Student: A tyrosine sits on one strand of my target, with leucines and charged residues nearby. What does a binder need against such a surface? The target is T cell receptor alpha variable 9-2, from Boreoeutheria, and the binder is a nanobody, numbered sequentially.

Target: MNYSPGLVSLILLLLGRTRGDSVTQMEGPVTLSEEAFLTINCTYTATGYPSLFWYVQYPGEGLQLLLKATKADDKGSNKGFEATYRKETTSFHLEKGSVQVSDSAVYFCALS

Starting nanobody: EVQLVESGGGLVQAGGSLRLSCVASGITVEDEALAWYRQPPGNERDWVATILDTLLTYADSVKGRFTVSRDNAKNTLYLQMNSLEPEDTATYYCWDLENKIWGQGTLVTVSS

Here is the predicted structure of the unmutated complex.
Amino acid sequence: MNYSPGLVSLILLLLGRTRGDSVTQMEGPVTLSEEAFLTINCTYTATGYPSLFWYVQYPGEGLQLLLKATKADDKGSNKGFEATYRKETTSFHLEKGSVQVSDSAVYFCALS
Amino acid sequence: EVQLVESGGGLVQAGGSLRLSCVASGITVEDEALAWYRQPPGNERDWVATILDTLLTYADSVKGRFTVSRDNAKNTLYLQMNSLEPEDTATYYCWDLENKIWGQGTLVTVSS
Repeated sequence: MNYSPGLVSLILLLLGRTRGDSVTQMEGPVTLSEEAFLTINCTYTATGYPSLFWYVQYPGEGLQLLLKATKADDKGSNKGFEATYRKETTSFHLEKGSVQVSDSAVYFCALS
Repeated sequence: EVQLVESGGGLVQAGGSLRLSCVASGITVEDEALAWYRQPPGNERDWVATILDTLLTYADSVKGRFTVSRDNAKNTLYLQMNSLEPEDTATYYCWDLENKIWGQGTLVTVSS
């Protein structure tokens, strides 16, 4: 029996600086098979300890807050997504263990 | 307490222009993810535009006609609406994505 899972299309965008700080995330479209593991890298440059955010925009809808973390080692989670505030690597990588076609959207990493 | 207060609505002829304002308190407009929504008479609220840092996104129905901007010194978000059509008639709301706070709205009526 052959099974061909649906495709998940992601558009990854780099968000600009906030208060002189910046984030860097992977850019460009990414296509994954349904149920694949997803990682979207986000690293940042900031003085001190910013709050870190992931936003999502589904087709035809407004931007939504997906998850946030306000201090080092916090984990944000929502809708099966997780991201951990890593001070040591200055990162806030977004992960989902099994993507669904309904996850097709534009994802943005930001700090404040 | 976070508050958003819209103003600038009114009656305008089709093809005309109008600038809406959303004055914020309890947040800093420069730092927040903010959006414009509109509610046509008898309908649900529809997304119009979002601003997050340097990211500006627009609903397809308003692209090229509406522009979001802000004045950080006045802590104010703007919606410049050009080439207005009767279908743009609605109550326009400012929305804070993180705090989930609506303004009270400002009515725009576009006559043919």

Tutor: That tyrosine is the target's Tyr55, touched by the binder's Ala33 in CDR1, Leu52 in CDR2 and Leu97 in CDR3. All structures and outcomes here are computed from modelled interfaces, not measured.

Student: With phenylalanine in place of the binder's Glu98, does it hold on any differently?

Tutor: Yes, its predicted hold is far weaker. This CDR3 glutamate lies against the target's Phe53 and forms a salt bridge with Lys68. The variant has no reliable pose, perhaps because a bulky, uncharged ring cannot replace that pairing.

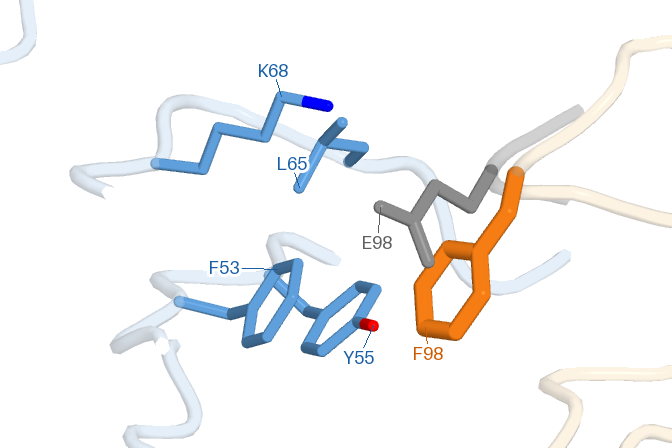
Phenylalanine in place of Glu98 near the target's Phe53 and Lys68, with the old side chain gray, the new orange and the target blue. Only one of the repeated predictions is pictured each time, with dashes for its possible hydrogen bonds; a bond that most other predictions lack is treated as absent in the text.

Student: Assess whether tyrosine in place of Leu55, in CDR2, damages binding.

Tutor: It doesn't; predicted binding is stable. Leucine touches the target's Leu15 and Phe108. Tyrosine keeps Phe108 and trades Leu15 for a hydrogen bond to the target's Gln57, apparently an even exchange. We keep leucine.

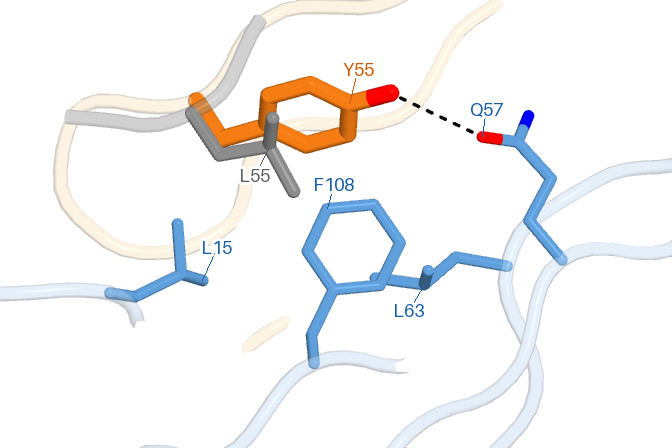
Tyrosine in place of Leu55, with the target's Leu15, Gln57 and Phe108.

Student: Is valine in place of Leu55 a downgrade from the running best?

Tutor: Yes, a predicted downgrade, with no dependable pose. Valine is also hydrophobic but may be too short to reach the target's Leu15 and Phe108.

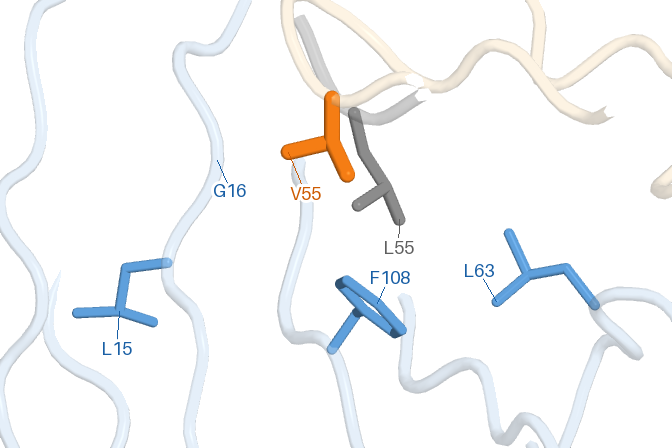
Valine in place of Leu55, with the target's Leu15 and Phe108.

Student: Does the hold change with leucine in place of Asp31, and glutamates in place of Leu52 and Asp53?

Tutor: Yes, it is predicted to weaken sharply, and the pose is uncertain. Asp31 grazes the target's Thr18, Asp53 meets Gly16 and Arg17, and Leu52 nestles among Leu15, Tyr55 and Leu63. Burying a charge there could be costly, but the edits aren't separated.

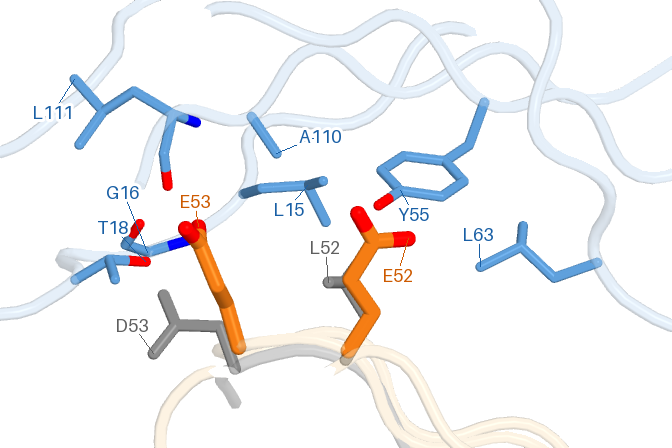
Glutamates in place of Leu52 and Asp53, overlaid on the earlier pose near the target's Leu15, Gly16 and Tyr55.

Student: Does phenylalanine in place of Thr50 damage binding?

Tutor: It does; modelled binding suffers badly. This small CDR2 residue rests on the target's Leu63. No convincing pose emerges, suggesting there is no room for a ring.

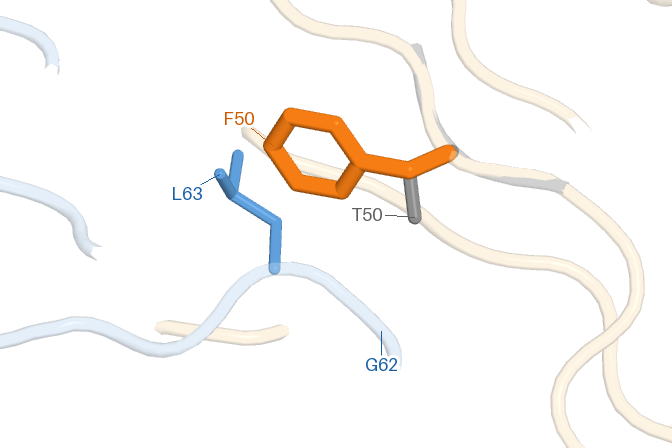
Phenylalanine in place of Thr50, overlaid on the earlier pose beside the target's Gly62 and Leu63.

Student: Would isoleucines in place of Ala33, Asp53 and Thr54 be a downgrade?

Tutor: Yes, by prediction. Ile33 adds the target's Leu63 to its Tyr55 contact, Ile53 only brushes Leu15 and Arg17, and Ile54 newly reaches Arg17. The binder's framework Trp47 gains the target's Gln57, but Glu98 loses both Phe53 and the Lys68 salt bridge, which may outweigh the added packing.

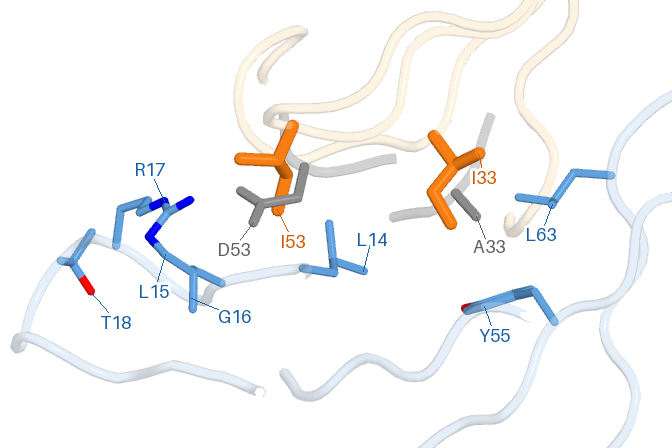
Isoleucines in place of Asp53 and Ala33, with the target's Arg17, Tyr55 and Leu63.

Student: With glycine in place of Leu55, does the binder hold differently?

Tutor: Yes, the computed hold is much poorer, without a settled pose. Nothing remains to cover the target's Leu15 and Phe108. Alongside valine, this suggests that size matters here.

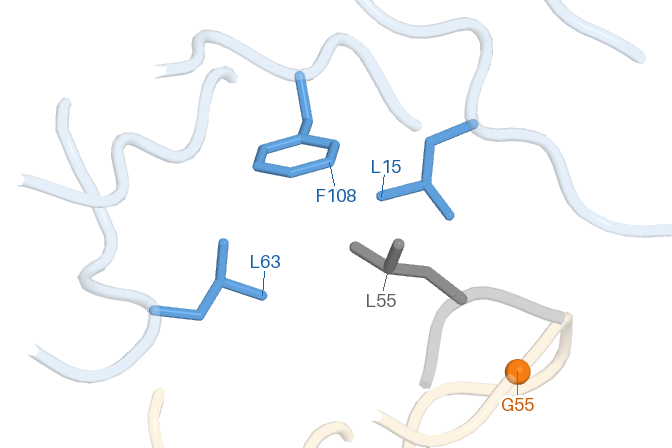
Glycine in place of Leu55, with the target's Leu15 and Phe108.

Student: Assess whether isoleucine in place of Ala33, tyrosine in place of Leu52 and asparagine in place of Leu97 damage binding.

Tutor: They do, severely, in the prediction, leaving no credible pose. All three original residues touch the target's Tyr55. Two grow and one turns polar, so crowding and lost hydrophobic contact are both plausible.

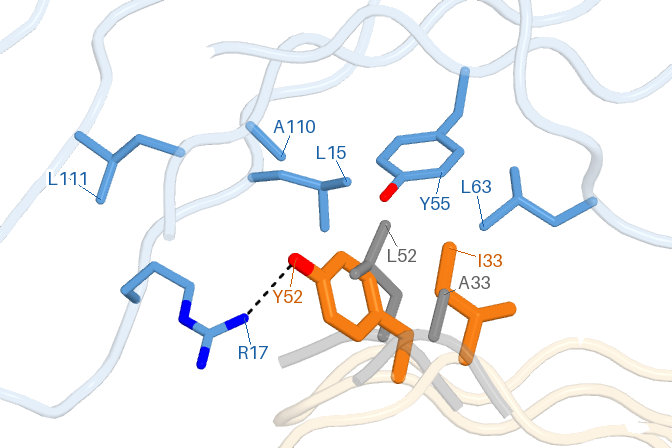
Tyrosine in place of Leu52 and isoleucine in place of Ala33, with the target's Leu15, Tyr55 and Leu63.

Student: Should isoleucine in place of Leu97 count as a downgrade?

Tutor: No, a predicted upgrade. It keeps leucine's contacts with the target's Tyr55 and Leu63 and adds Gln64 and Leu65. Branching nearer the backbone seems to fit this strand better with no loss of hydrophobicity. This becomes the running best.

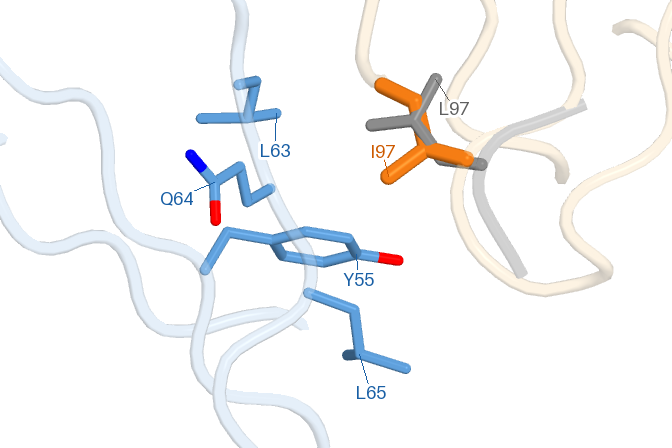
Isoleucine in place of Leu97, with the target's Tyr55, Leu63, Gln64 and Leu65.

Student: Does valine in place of Ala33 change the hold?

Tutor: Yes, the modelled hold weakens. Both residues touch the target's Tyr55, so the contacts don't explain it. The space may simply be tight.

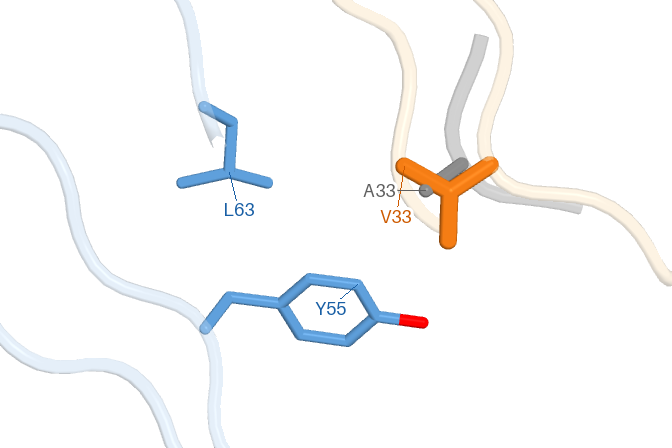
Valine in place of Ala33, with the target's Tyr55 and Leu63.

Student: Is binding damaged by leucine in place of Ala33, glutamine in place of Leu55 and aspartate in place of Glu98?

Tutor: It is; expected binding falls steeply, and no firm pose remains. The original residues meet the target's Tyr55, Phe108, and Phe53 with Lys68, respectively. Added bulk at 33 or polarity at 55 might hurt, but no single edit can be blamed.

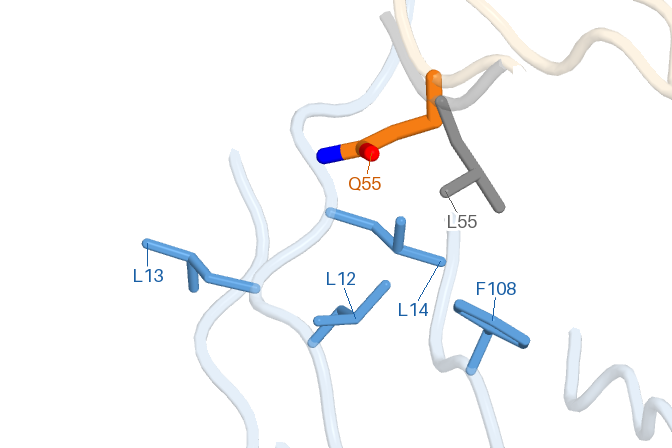
Glutamine in place of Leu55, overlaid on the earlier pose near the target's Leu13 and Phe108.

Student: Are tryptophan in place of Leu52, isoleucine in place of Asp53 and tyrosine in place of Thr57 together a downgrade?

Tutor: Yes, a large predicted one, with the pose unresolved. In the running best, Leu52 touches the target's Tyr55 and Leu63, Asp53 forms a salt bridge with Arg17, and Thr57 hydrogen-bonds to the target's Gln57. Two large rings may overfill the interface.

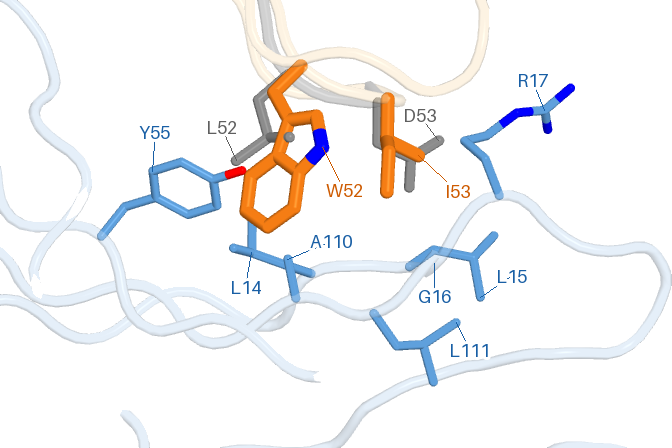
Tryptophan in place of Leu52 and isoleucine in place of Asp53, overlaid on the earlier pose near the target's Arg17 and Tyr55.

Student: With just isoleucine in place of Asp53, is the hold different?

Tutor: Not really; it is predicted to be much as before. The salt bridge goes, but isoleucine lies against the target's Gly16 and Arg17. That points toward the rings as the previous variant's problem. Asp53 stays.

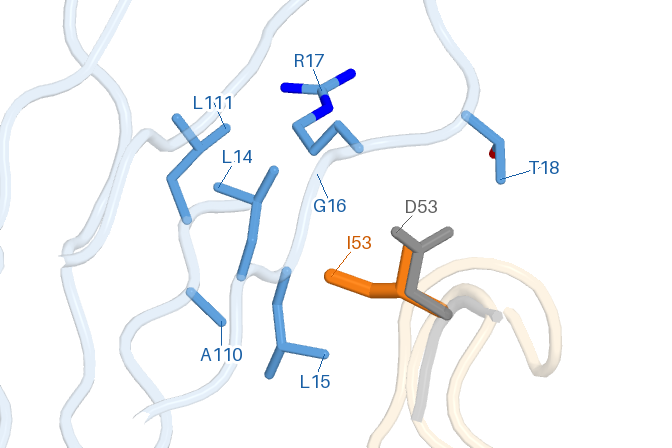
Isoleucine in place of Asp53, with the target's Gly16 and Arg17.

Student: Assess whether aspartate in place of Glu98, alone, damages binding.

Tutor: It doesn't; predicted binding improves. The shorter acid leaves the target's Phe53 and Lys68, forms a salt bridge with Arg17, and both touches and hydrogen-bonds to Tyr55. The binder's Trp47 also gains the target's Gln57. The same charge apparently finds better partners, and Asp98 joins Ile97 in the running best.

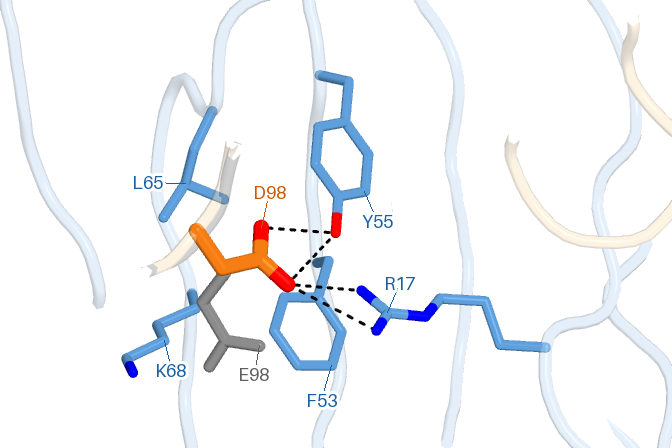
Aspartate in place of Glu98, with the target's Arg17, Phe53, Tyr55 and Lys68.

Student: Is phenylalanine in place of Thr57 a downgrade?

Tutor: Yes, as modelled. This CDR2 threonine only skims the target's Gln57. The ring reaches Phe108, but the binder's Trp47 loses Gln57 and its Leu55 loses Leu15, so the new contact seems to come at its neighbours' expense.

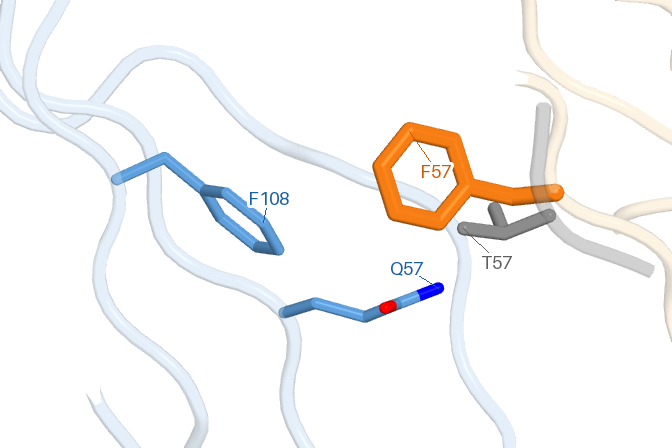
Phenylalanine in place of Thr57, with the target's Gln57 and Phe108.

Student: Does the hold change with glycine in place of Ala33, aspartate in place of Leu52 and glutamine in place of Ile97?

Tutor: Yes, it is predicted to drop greatly, with no trustworthy pose. Together the edits strip away hydrophobic packing around the target's Tyr55 and Leu63, a likely cause.

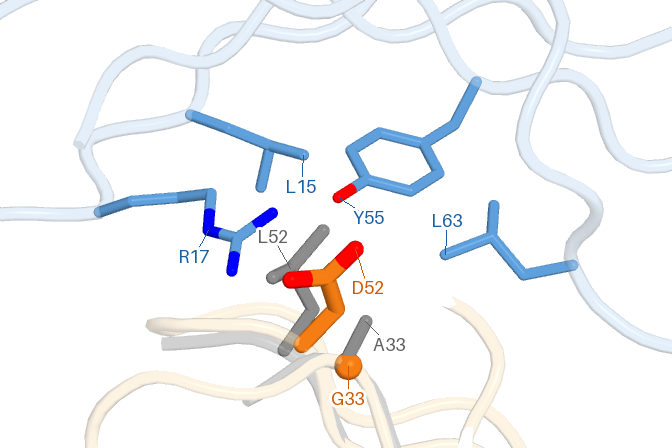
Aspartate in place of Leu52 and glycine in place of Ala33, overlaid on the earlier pose near the target's Tyr55 and Leu63.

Student: Do tyrosine in place of Leu55, aspartate in place of Thr57 and asparagine in place of Lys100 damage binding?

Tutor: They don't; computed binding improves. The binder's new Tyr55 and Asp57 both hydrogen-bond to the target's Gln57, whose amide can serve two partners. The tyrosine keeps Phe108 but not Leu15, and the binder's Trp47 shifts from Gln57 to Gly60. Position 100, in CDR3, has no lasting contact either way. Tyrosine alone was neutral earlier, so credit stays with the set, and all three carry forward.

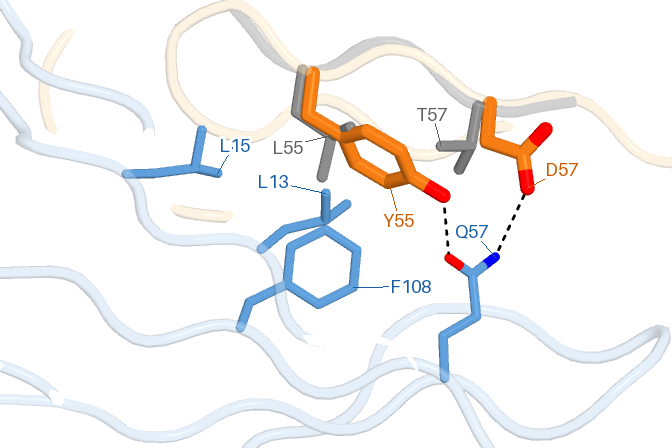
Tyrosine in place of Leu55 and aspartate in place of Thr57, with the target's Gln57 and Phe108.

Student: Would histidine in place of Thr50, phenylalanine in place of the binder's Tyr55 and glutamate in place of Ile97 be a downgrade?

Tutor: Yes, a major predicted downgrade, with no clear pose. The variant adds bulk beside the target's Leu63, removes a hydroxyl that can bond to Gln57, and puts charge against Leu63 and Leu65. Any could contribute.

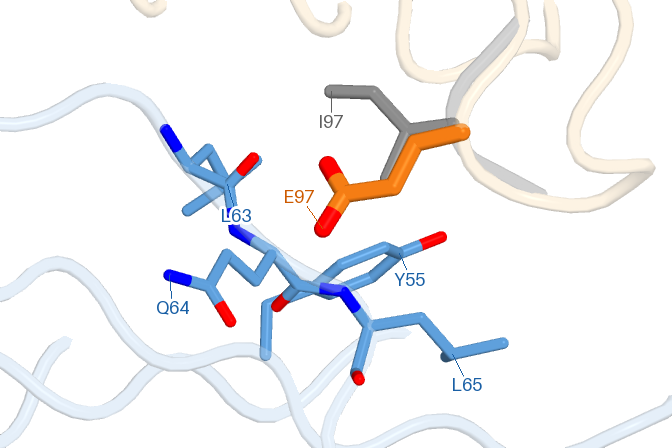
Glutamate in place of Ile97, overlaid on the earlier pose near the target's Tyr55, Leu63 and Leu65.

Student: With glycine in place of the binder's Tyr55, is the hold different?

Tutor: Yes, the expected hold is far weaker, and the pose is undetermined. Glycine can neither bond through a side chain to the target's Gln57 nor cover Phe108.

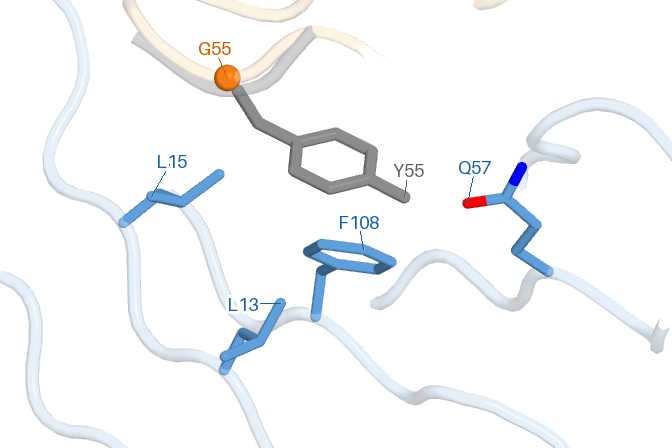
Glycine in place of the binder's Tyr55, overlaid on the earlier pose near the target's Gln57 and Phe108.

Student: Which design is best overall?

Tutor: The one carrying Tyr55, Asp57, Ile97, Asp98 and Asn100. It is predicted to bind far better than the start, with a confidently modelled interface.

Its sequence: EVQLVESGGGLVQAGGSLRLSCVASGITVEDEALAWYRQPPGNERDWVATILDTYLDYADSVKGRFTVSRDNAKNTLYLQMNSLEPEDTATYYCWDIDNNIWGQGTLVTVSS

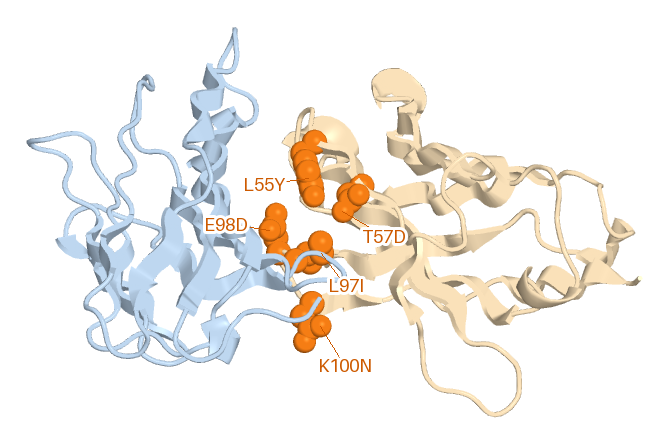
The final complex, with the target pale blue, the binder pale orange and the changed side chains as orange spheres.

Student: So what does this target want from a binder?

Tutor: The predictions favor close hydrophobic packing around the target's Tyr55 and Leu63, from the binder's Ile97 and Leu52, with small residues at 33 and 50. Trp47 rests against the target's loop from Gly60 to Gly62.

Around that core, they favor aspartate at 98 for the target's Arg17 and Tyr55, and leucine or tyrosine at binder position 55 to cover Phe108. Tyrosine there, alongside Asp57, also supplies hydrogen bonds to the target's Gln57. Position 53 accepts aspartate or isoleucine.

They disfavor enlarging the binder's Ala33, shrinking position 55, and phenylalanine at 50, 57 or 98. Polar residues or large rings at 52, and polar residues at 97, also look risky, though that evidence comes only from combined edits.